Side-chain swaps in a minibinder against an Okeania metallopeptidase

The target is a metallopeptidase domain from a protein of an unclassified Okeania. Its site runs along the cleft holding its histidine-rich motif and across neighbouring strands and loops, where aromatic, aliphatic and acidic side chains mix.

Target sequence: MYDILSGYTWDDIGVTYGFNTNVPIEMREKFHKAADDITGKTRLTLTESPTPDIFIGFADTQGFLALAHYPGEFLISGDIFLSPELLQQPERYQDFVVIHEFGHALGLGHTDRQDSVMTDNLTGMGVEQMSTQLTPLDTWAIETSYRDIVG

Starting 68-residue binder: GSEITKADLPGLLQQALRRVVPRPSRRERRRASDEDRRRAGEAVARELVRPSPSDLAALRAAGEKLVI

Predicted structure:
């Protein structure tokens, strides 16, 4: 349960994201939709920037569909790397992965609860059961993590 | 036990990050190119899976669960 609160956060509630040129428009639209959901449900504001906090790109992820780094001050802290294989997955699964990786890039860890976009427990879940928008647990986790962060 | 669980993949990424990507100076942080960030991301991913072939198989299985 408490793994979902990693302790890593940005130092501002205005967080920016942006894309490598190798990310096609349909994938960018999925990230925009996820960013709008997060912005609408939490105190965070996610906006696109050409010089982003969260850089999103396709890369060799060594067999994972996606990888994301926690917030921090390293060169690639907060960055999201996607396998091209992600594009071959069902659309709802792609949407789950997108918001899941945003969650990591904002400082959320995993939970085994299936009613969370941060679940690492897909046992018995079909694609149609995957969460593609923040759930109440996810919203609580972000609000708790950023409780003392100002704009 | 060297079984890798999916429960801490982001934490393992953080540890790999610290081993491979030094903290940049203020000047370096400001202007890394997109290609530099992509290249660093691939280096960290390789460091994550650097353990034995059995560890690599476990990491791939965990990654599929994470994104599935």
């Amino acid at each position: 349960m408490y793994d979902i609160l990693s302790g890593y956060t940005w130092d501002d509630i205005g967080v920016t994201y942006g894309f490598n040129t190798n990310v096609p428009i349909e994938m960018r639209e999925k990230f925009h939709k996820a960013a709008d959901d997060i912005t609408g449900k939490t105190r965070l504001t996610l906006t696109e920037s050409p010089t982003p906090d969260i850089f999103i790109g396709f890369a060799d992820t060594q067999g994972f569909l996606a990888l994301a780094h926690y917030p921090g001050e390293f060169l690639i802290s907060g960055d999201i790397f996607l396998s091209p294989e992600l594009l071959q997955q069902p659309e709802r699964y792609q949407d789950f992965v997108v918001i899941h990786e945003f969650g990591h890039a904002l400082g959320l860890g995993h939970t085994d609860r299936q009613d969370s976009v941060m679940t690492d427990n897909l046992t018995g879940m079909g694609v149609e059961q995957m969460s593609t928008q923040l759930t109440p647990l996810d919203t609580w986790a972000i609000e708790t993590s950023y409780r003392d962060i100002v704009g | 036990g060297s079984e890798i669980t999916k429960a801490d993949l982001p934490g393992l990424l953080q540890q790999a990050l610290r081993r491979v990507v030094p903290r940049p100076s203020r000047r370096e942080r400001r202007r890394a190119s997109d290609e530099d960030r992509r290249r660093a991301g691939e280096a960290v991913a390789r460091e994550l899976v650097r353990p034995s072939p059995s560890d690599l198989a476990a990491l791939r299985a965990a990654g599929e669960k994470l994104v599935i």

All structures and outcomes here are computed, not measured, so real binding may differ. Every swap is in the binder, and each trial is made on and compared with the best design so far.

Trial 1. With R46Y and L59V, is predicted binding stronger or weaker?

Prediction: Weaker. Binder R46, in helix 3, rests against target Q62, while L59 in helix 4 has no lasting contact. The variant cannot be placed reliably on the target, so its contacts are unknown and neither swap can be singled out. Both are dropped.

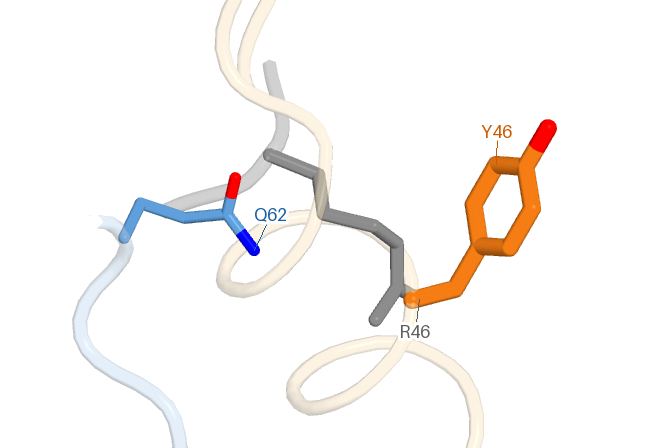
R46Y near target Q62, with the variant laid onto the earlier pose and the old side chain gray, the new one orange and target residues blue. Only one of the repeated predictions is pictured each time, with dashes for its possible hydrogen bonds; the text follows the consensus of the predictions, so the two can differ.

Trial 2. Is the R18E and A45V variant expected to be a poorer binder?

Prediction: No, a far better one, and both swaps are kept. In helix 1, E18 gives up the arginine's hydrogen bond to target Y8 but stays against F74. In helix 3, V45 retains the alanine's contacts with target T61 and Q62 and also reaches F64 and L67. Valine plausibly fills a hydrophobic gap, though the credit cannot be divided between the swaps.

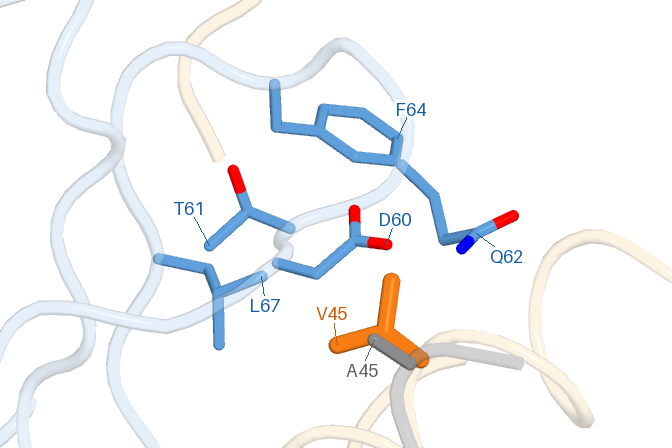
A45V with target D60, T61, Q62, F64 and L67.

Trial 3. Will Q14R let the modelled binder engage the target more strongly?

Prediction: No, about as strongly. Glutamine and arginine both lean on target Y8 from helix 1, and the added charge finds no partner. Q14 stays.

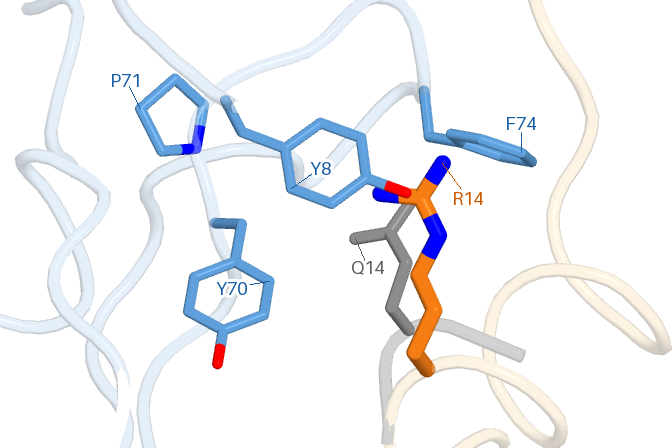
Q14R with target Y8, Y70, P71 and F74.

Trial 4. Is the computed effect of P24A on affinity enhancing, neutral or detrimental?

Prediction: Enhancing, and the swap is carried forward. The binder's loop proline touches target F74 and L75. Alanine keeps L75, leaves F74 and forms a main-chain hydrogen bond with target E73, while binder P22 forms another with L75. Unlike proline, alanine has an amide hydrogen and a freer backbone, which probably helps the loops pair.

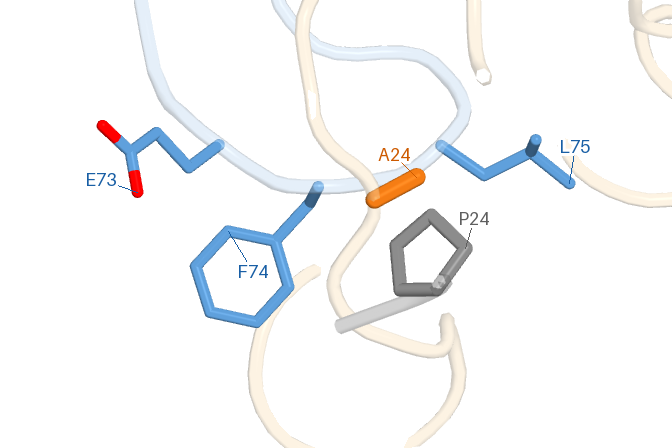
P24A with target E73, F74 and L75.

Trial 5. Does E42L make predicted binding stronger or weaker?

Prediction: Neither; about equal. Binder E42, in helix 3, lies against target A59 and D60 and hydrogen-bonds to the D60 backbone. Leucine trades all this for contact with Q62, suggesting that the bond is dispensable. E42 stays.

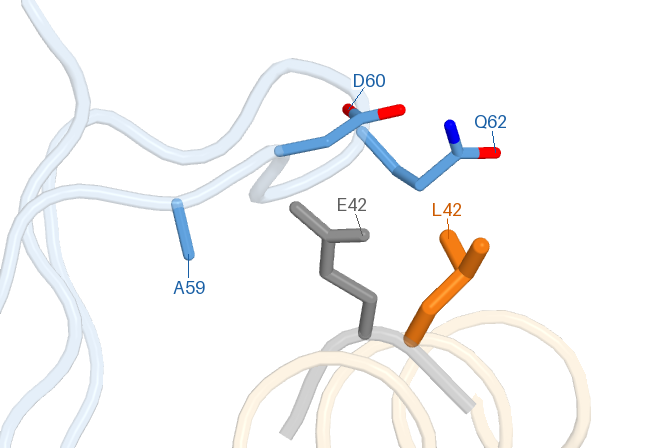
E42L with target A59, D60 and Q62.

Trial 6. Do K65P and V67I give a poorer binder in the model?

Prediction: No, an equivalent one. In the binder's tail, P65 keeps target Y93 but loses the lysine's contact with L65 and its hydrogen bond to Q89. I67 keeps target L65 and H100, exchanges V97 for Y93 and adds a hydrogen bond from its backbone to H110. Gains and losses may cancel, and neither swap is kept.

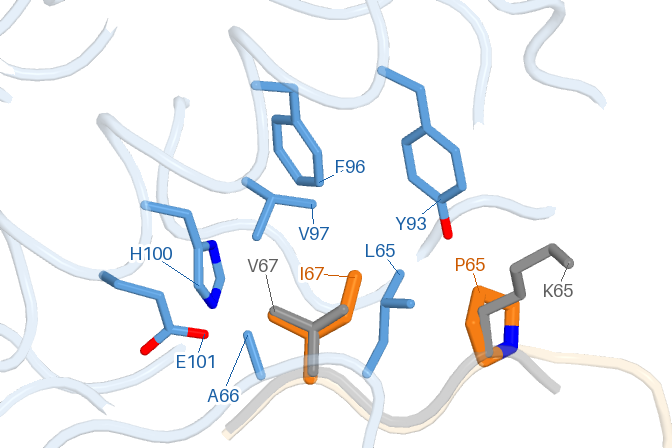
V67I and K65P with target L65, Y93, V97 and H100.

Trial 7. Are E18N and V44Y expected to make the binder engage more strongly?

Prediction: No, much less strongly, so both are dropped. Binder N18 only grazes target F74. In helix 3, Y44 extends beyond the valine's partner, target H69, to L67 and I76, but binder L13 and L17 lose H69, and R37 loses I76. The large ring may crowd out its neighbours, although the shorter residue at 18 could also contribute.

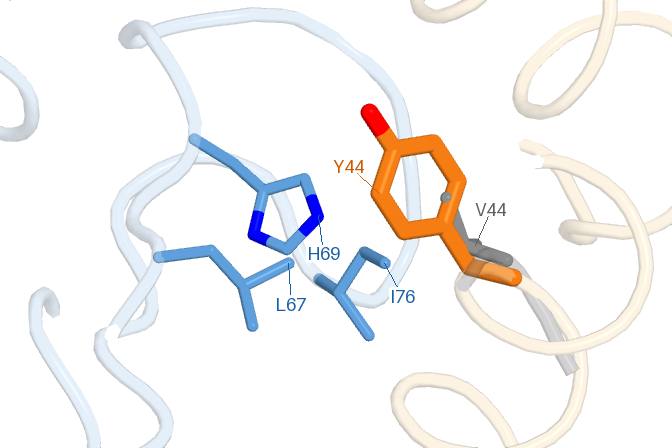
V44Y with target L67, H69 and I76.

Trial 8. How do L17D and V45L affect modelled affinity: enhancing, neutral or detrimental?

Prediction: Strongly detrimental, and neither is kept. Binder L17, in helix 1, sits among target H69, F74 and I76. Aspartate hydrogen-bonds to H69 but abandons the hydrophobic pair. L45 meets the same residues as valine, while binder V44 loses target H69 and L48 loses F64. A charge in a greasy patch is a likely cost, but extra bulk at 45 may matter too.

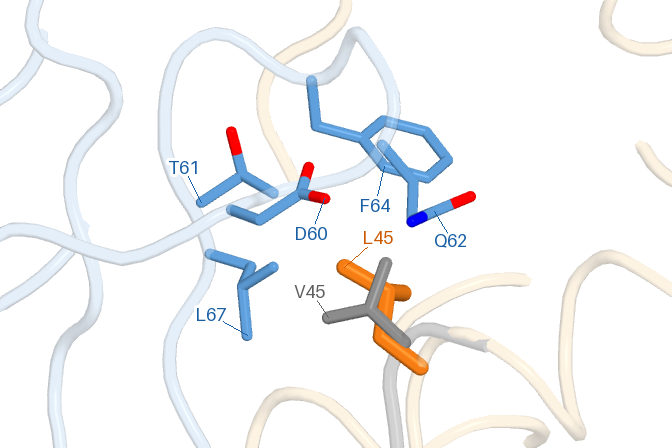
V45L with target D60, T61, Q62, F64 and L67.

Trial 9. Stronger or weaker: which describes computed binding with R30I?

Prediction: Neither; it is about equal. In helix 2, isoleucine preserves the arginine's contact with target T51 but cannot form its salt bridge with D53. That bridge seems to add little, and R30 stays.

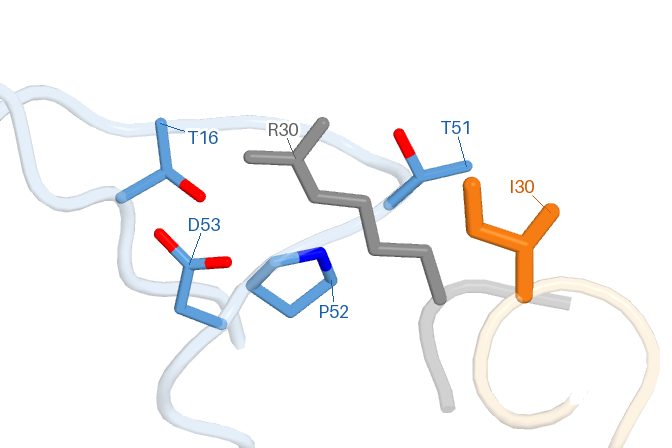
R30I with target T16, T51, P52 and D53.

Trial 10. Is the R30K and V67I variant predicted to bind more poorly?

Prediction: No, equivalently. Despite its charge, binder K30 also keeps target T51 without bridging to D53. I67 retains all the valine's partners and adds target Y93 and the backbone bond to H110. These additions bring no net gain, and both swaps are set aside.

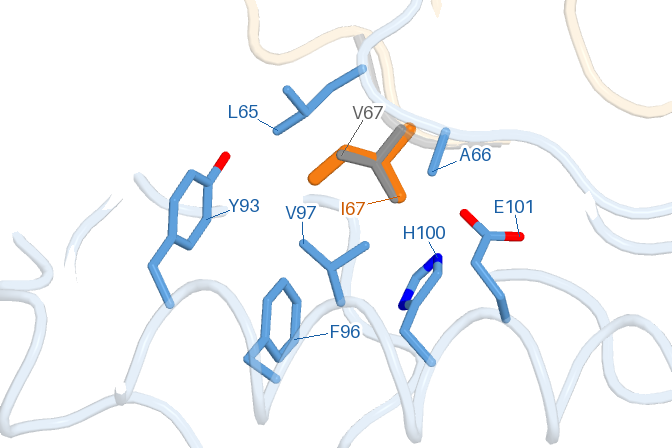
V67I with target L65, Y93, V97 and H100.

Trial 11. Will R23E and R26G strengthen engagement in the model?

Prediction: No, it stays about the same. Binder loop position 23 touches target F74 with either charge. In helix 2, G26 forfeits salt bridges to target D11 and D53 and a hydrogen bond to the G14 backbone, and merely brushes E73. Water may compete for these polar partners, limiting their worth. Both arginines stay.

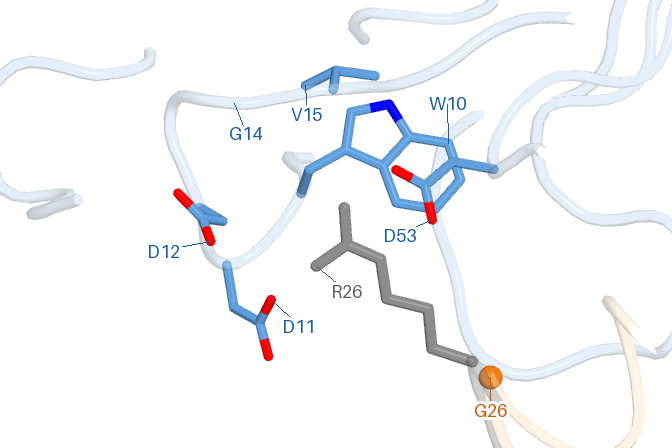
R26G with target D11, D12, G14 and D53.

Trial 12. Would E42K be classed as enhancing, neutral or detrimental for predicted affinity?

Prediction: Neutral. Lysine loses target A59 and the hydrogen bond to D60, but lies along D60 and Q62 and bonds to Q62 through its own backbone. With acidic, hydrophobic and basic residues faring alike, binder position 42 looks permissive. E42 remains.

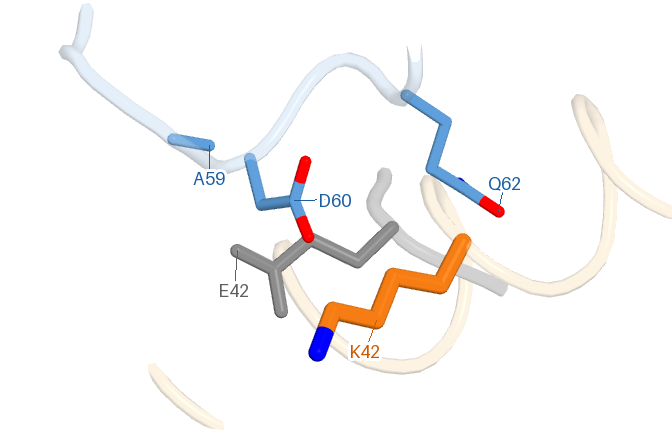
E42K with target A59, D60 and Q62.

Trial 13. Now that the binder carries A24, is binding with Q14R expected to be stronger or weaker?

Prediction: Neither; about equal again. Arginine rests on target Y8 just as glutamine does. Binder L9 picks up target F64 without evident benefit, and Q14 stays.

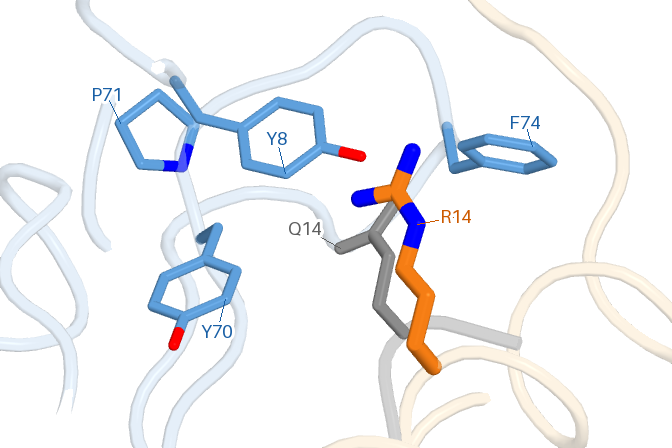
Q14R in the A24 design, with target Y8, Y70, P71 and F74.

Trial 14. Does the model make the L56I variant a poorer binder?

Prediction: No, a better one, and the swap is kept. Leucine and isoleucine both meet target F64 from helix 4, so the contacts do not explain the gain. Isoleucine's branching may simply fit the ring better.

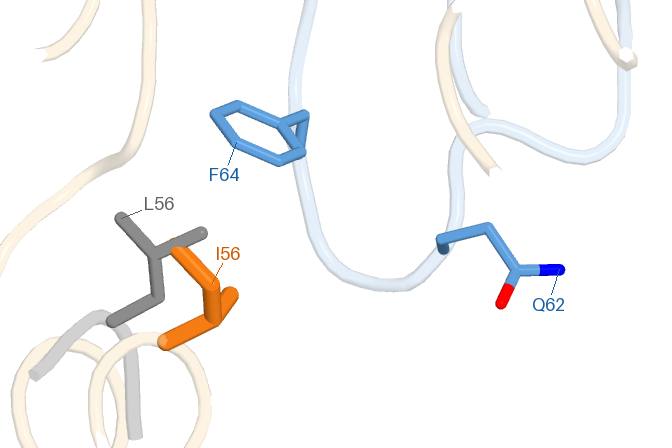
L56I with target Q62 and F64.

Trial 15. Will Q15R and L17M give stronger predicted engagement?

Prediction: No, weaker, and both are dropped. Binder position 15, in helix 1, makes no lasting contact either way, and M17 keeps target H69, F74 and I76. The contacts leave the decline unexplained, though flexible methionine may fit less snugly than leucine.

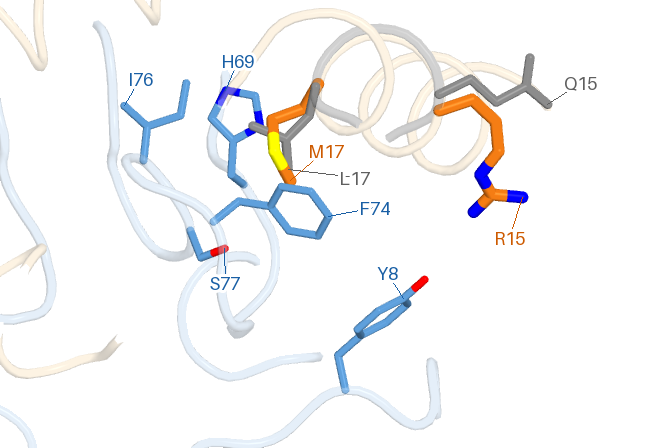
L17M and Q15R with target Y8, H69, F74 and I76.

Trial 16. Are P22E and K65D enhancing, neutral or detrimental to computed affinity?

Prediction: Strongly detrimental, so neither is kept. Beforehand, binder P22 pairs its backbone with target L75, and K65 bonds to target Q89 and touches Y93. The variant has no trustworthy pose, so any explanation is tentative. Losing proline may loosen the loop, or added negative charge may suit this acidic target badly. Loss of the lysine alone seems insufficient, since trial 6 tolerates it.

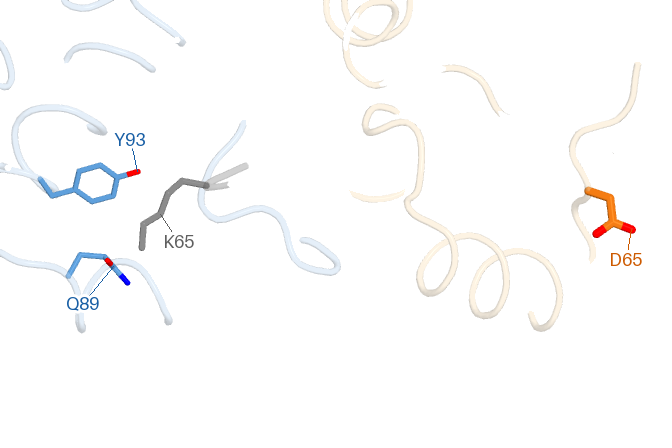
K65D near target Q89 and Y93, with the variant laid onto the earlier pose.

The best design overall comes from trial 14 and carries R18E, P24A, A45V and L56I. It is predicted to bind far better than the start, with a confidently modelled interface.

Final sequence: GSEITKADLPGLLQQALERVVPRASRRERRRASDEDRRRAGEAVVRELVRPSPSDIAALRAAGEKLVI

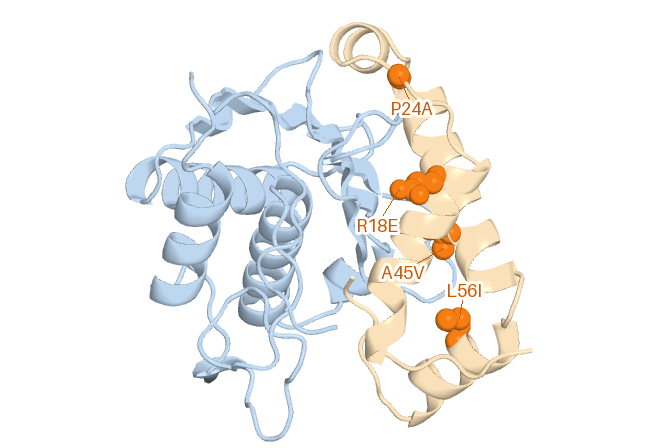
The final complex, with the target pale blue, the binder pale orange and the side chains that differ from the start as orange spheres.

What does this target want from a binder?

The predictions favor well-fitted aliphatic side chains on two patches. Around target F64 and L67, these are binder V45 and I56, supported by L9, L13 and L48. Around target H69, F74 and I76, they are binder L17, V21 and V44, with E18 alongside. Backbone pairing is also favored: binder P22 and A24 bond to target L75 and E73, and alanine outdoes proline at 24. In the final model, binder R37 bridges to target D79 and the tail follows target L65 and A66, though no trial isolates their worth.

Binder positions 14, 23, 26, 30, 42 and 67 accept the swaps tried with little predicted change, even when salt bridges vanish. The predictions argue for avoiding aspartate or methionine at 17, bulkier residues at 44 and 45, asparagine at 18, acids at 22 and 65, and R46Y with L59V. Each warning comes from a paired swap, so none convicts a single residue.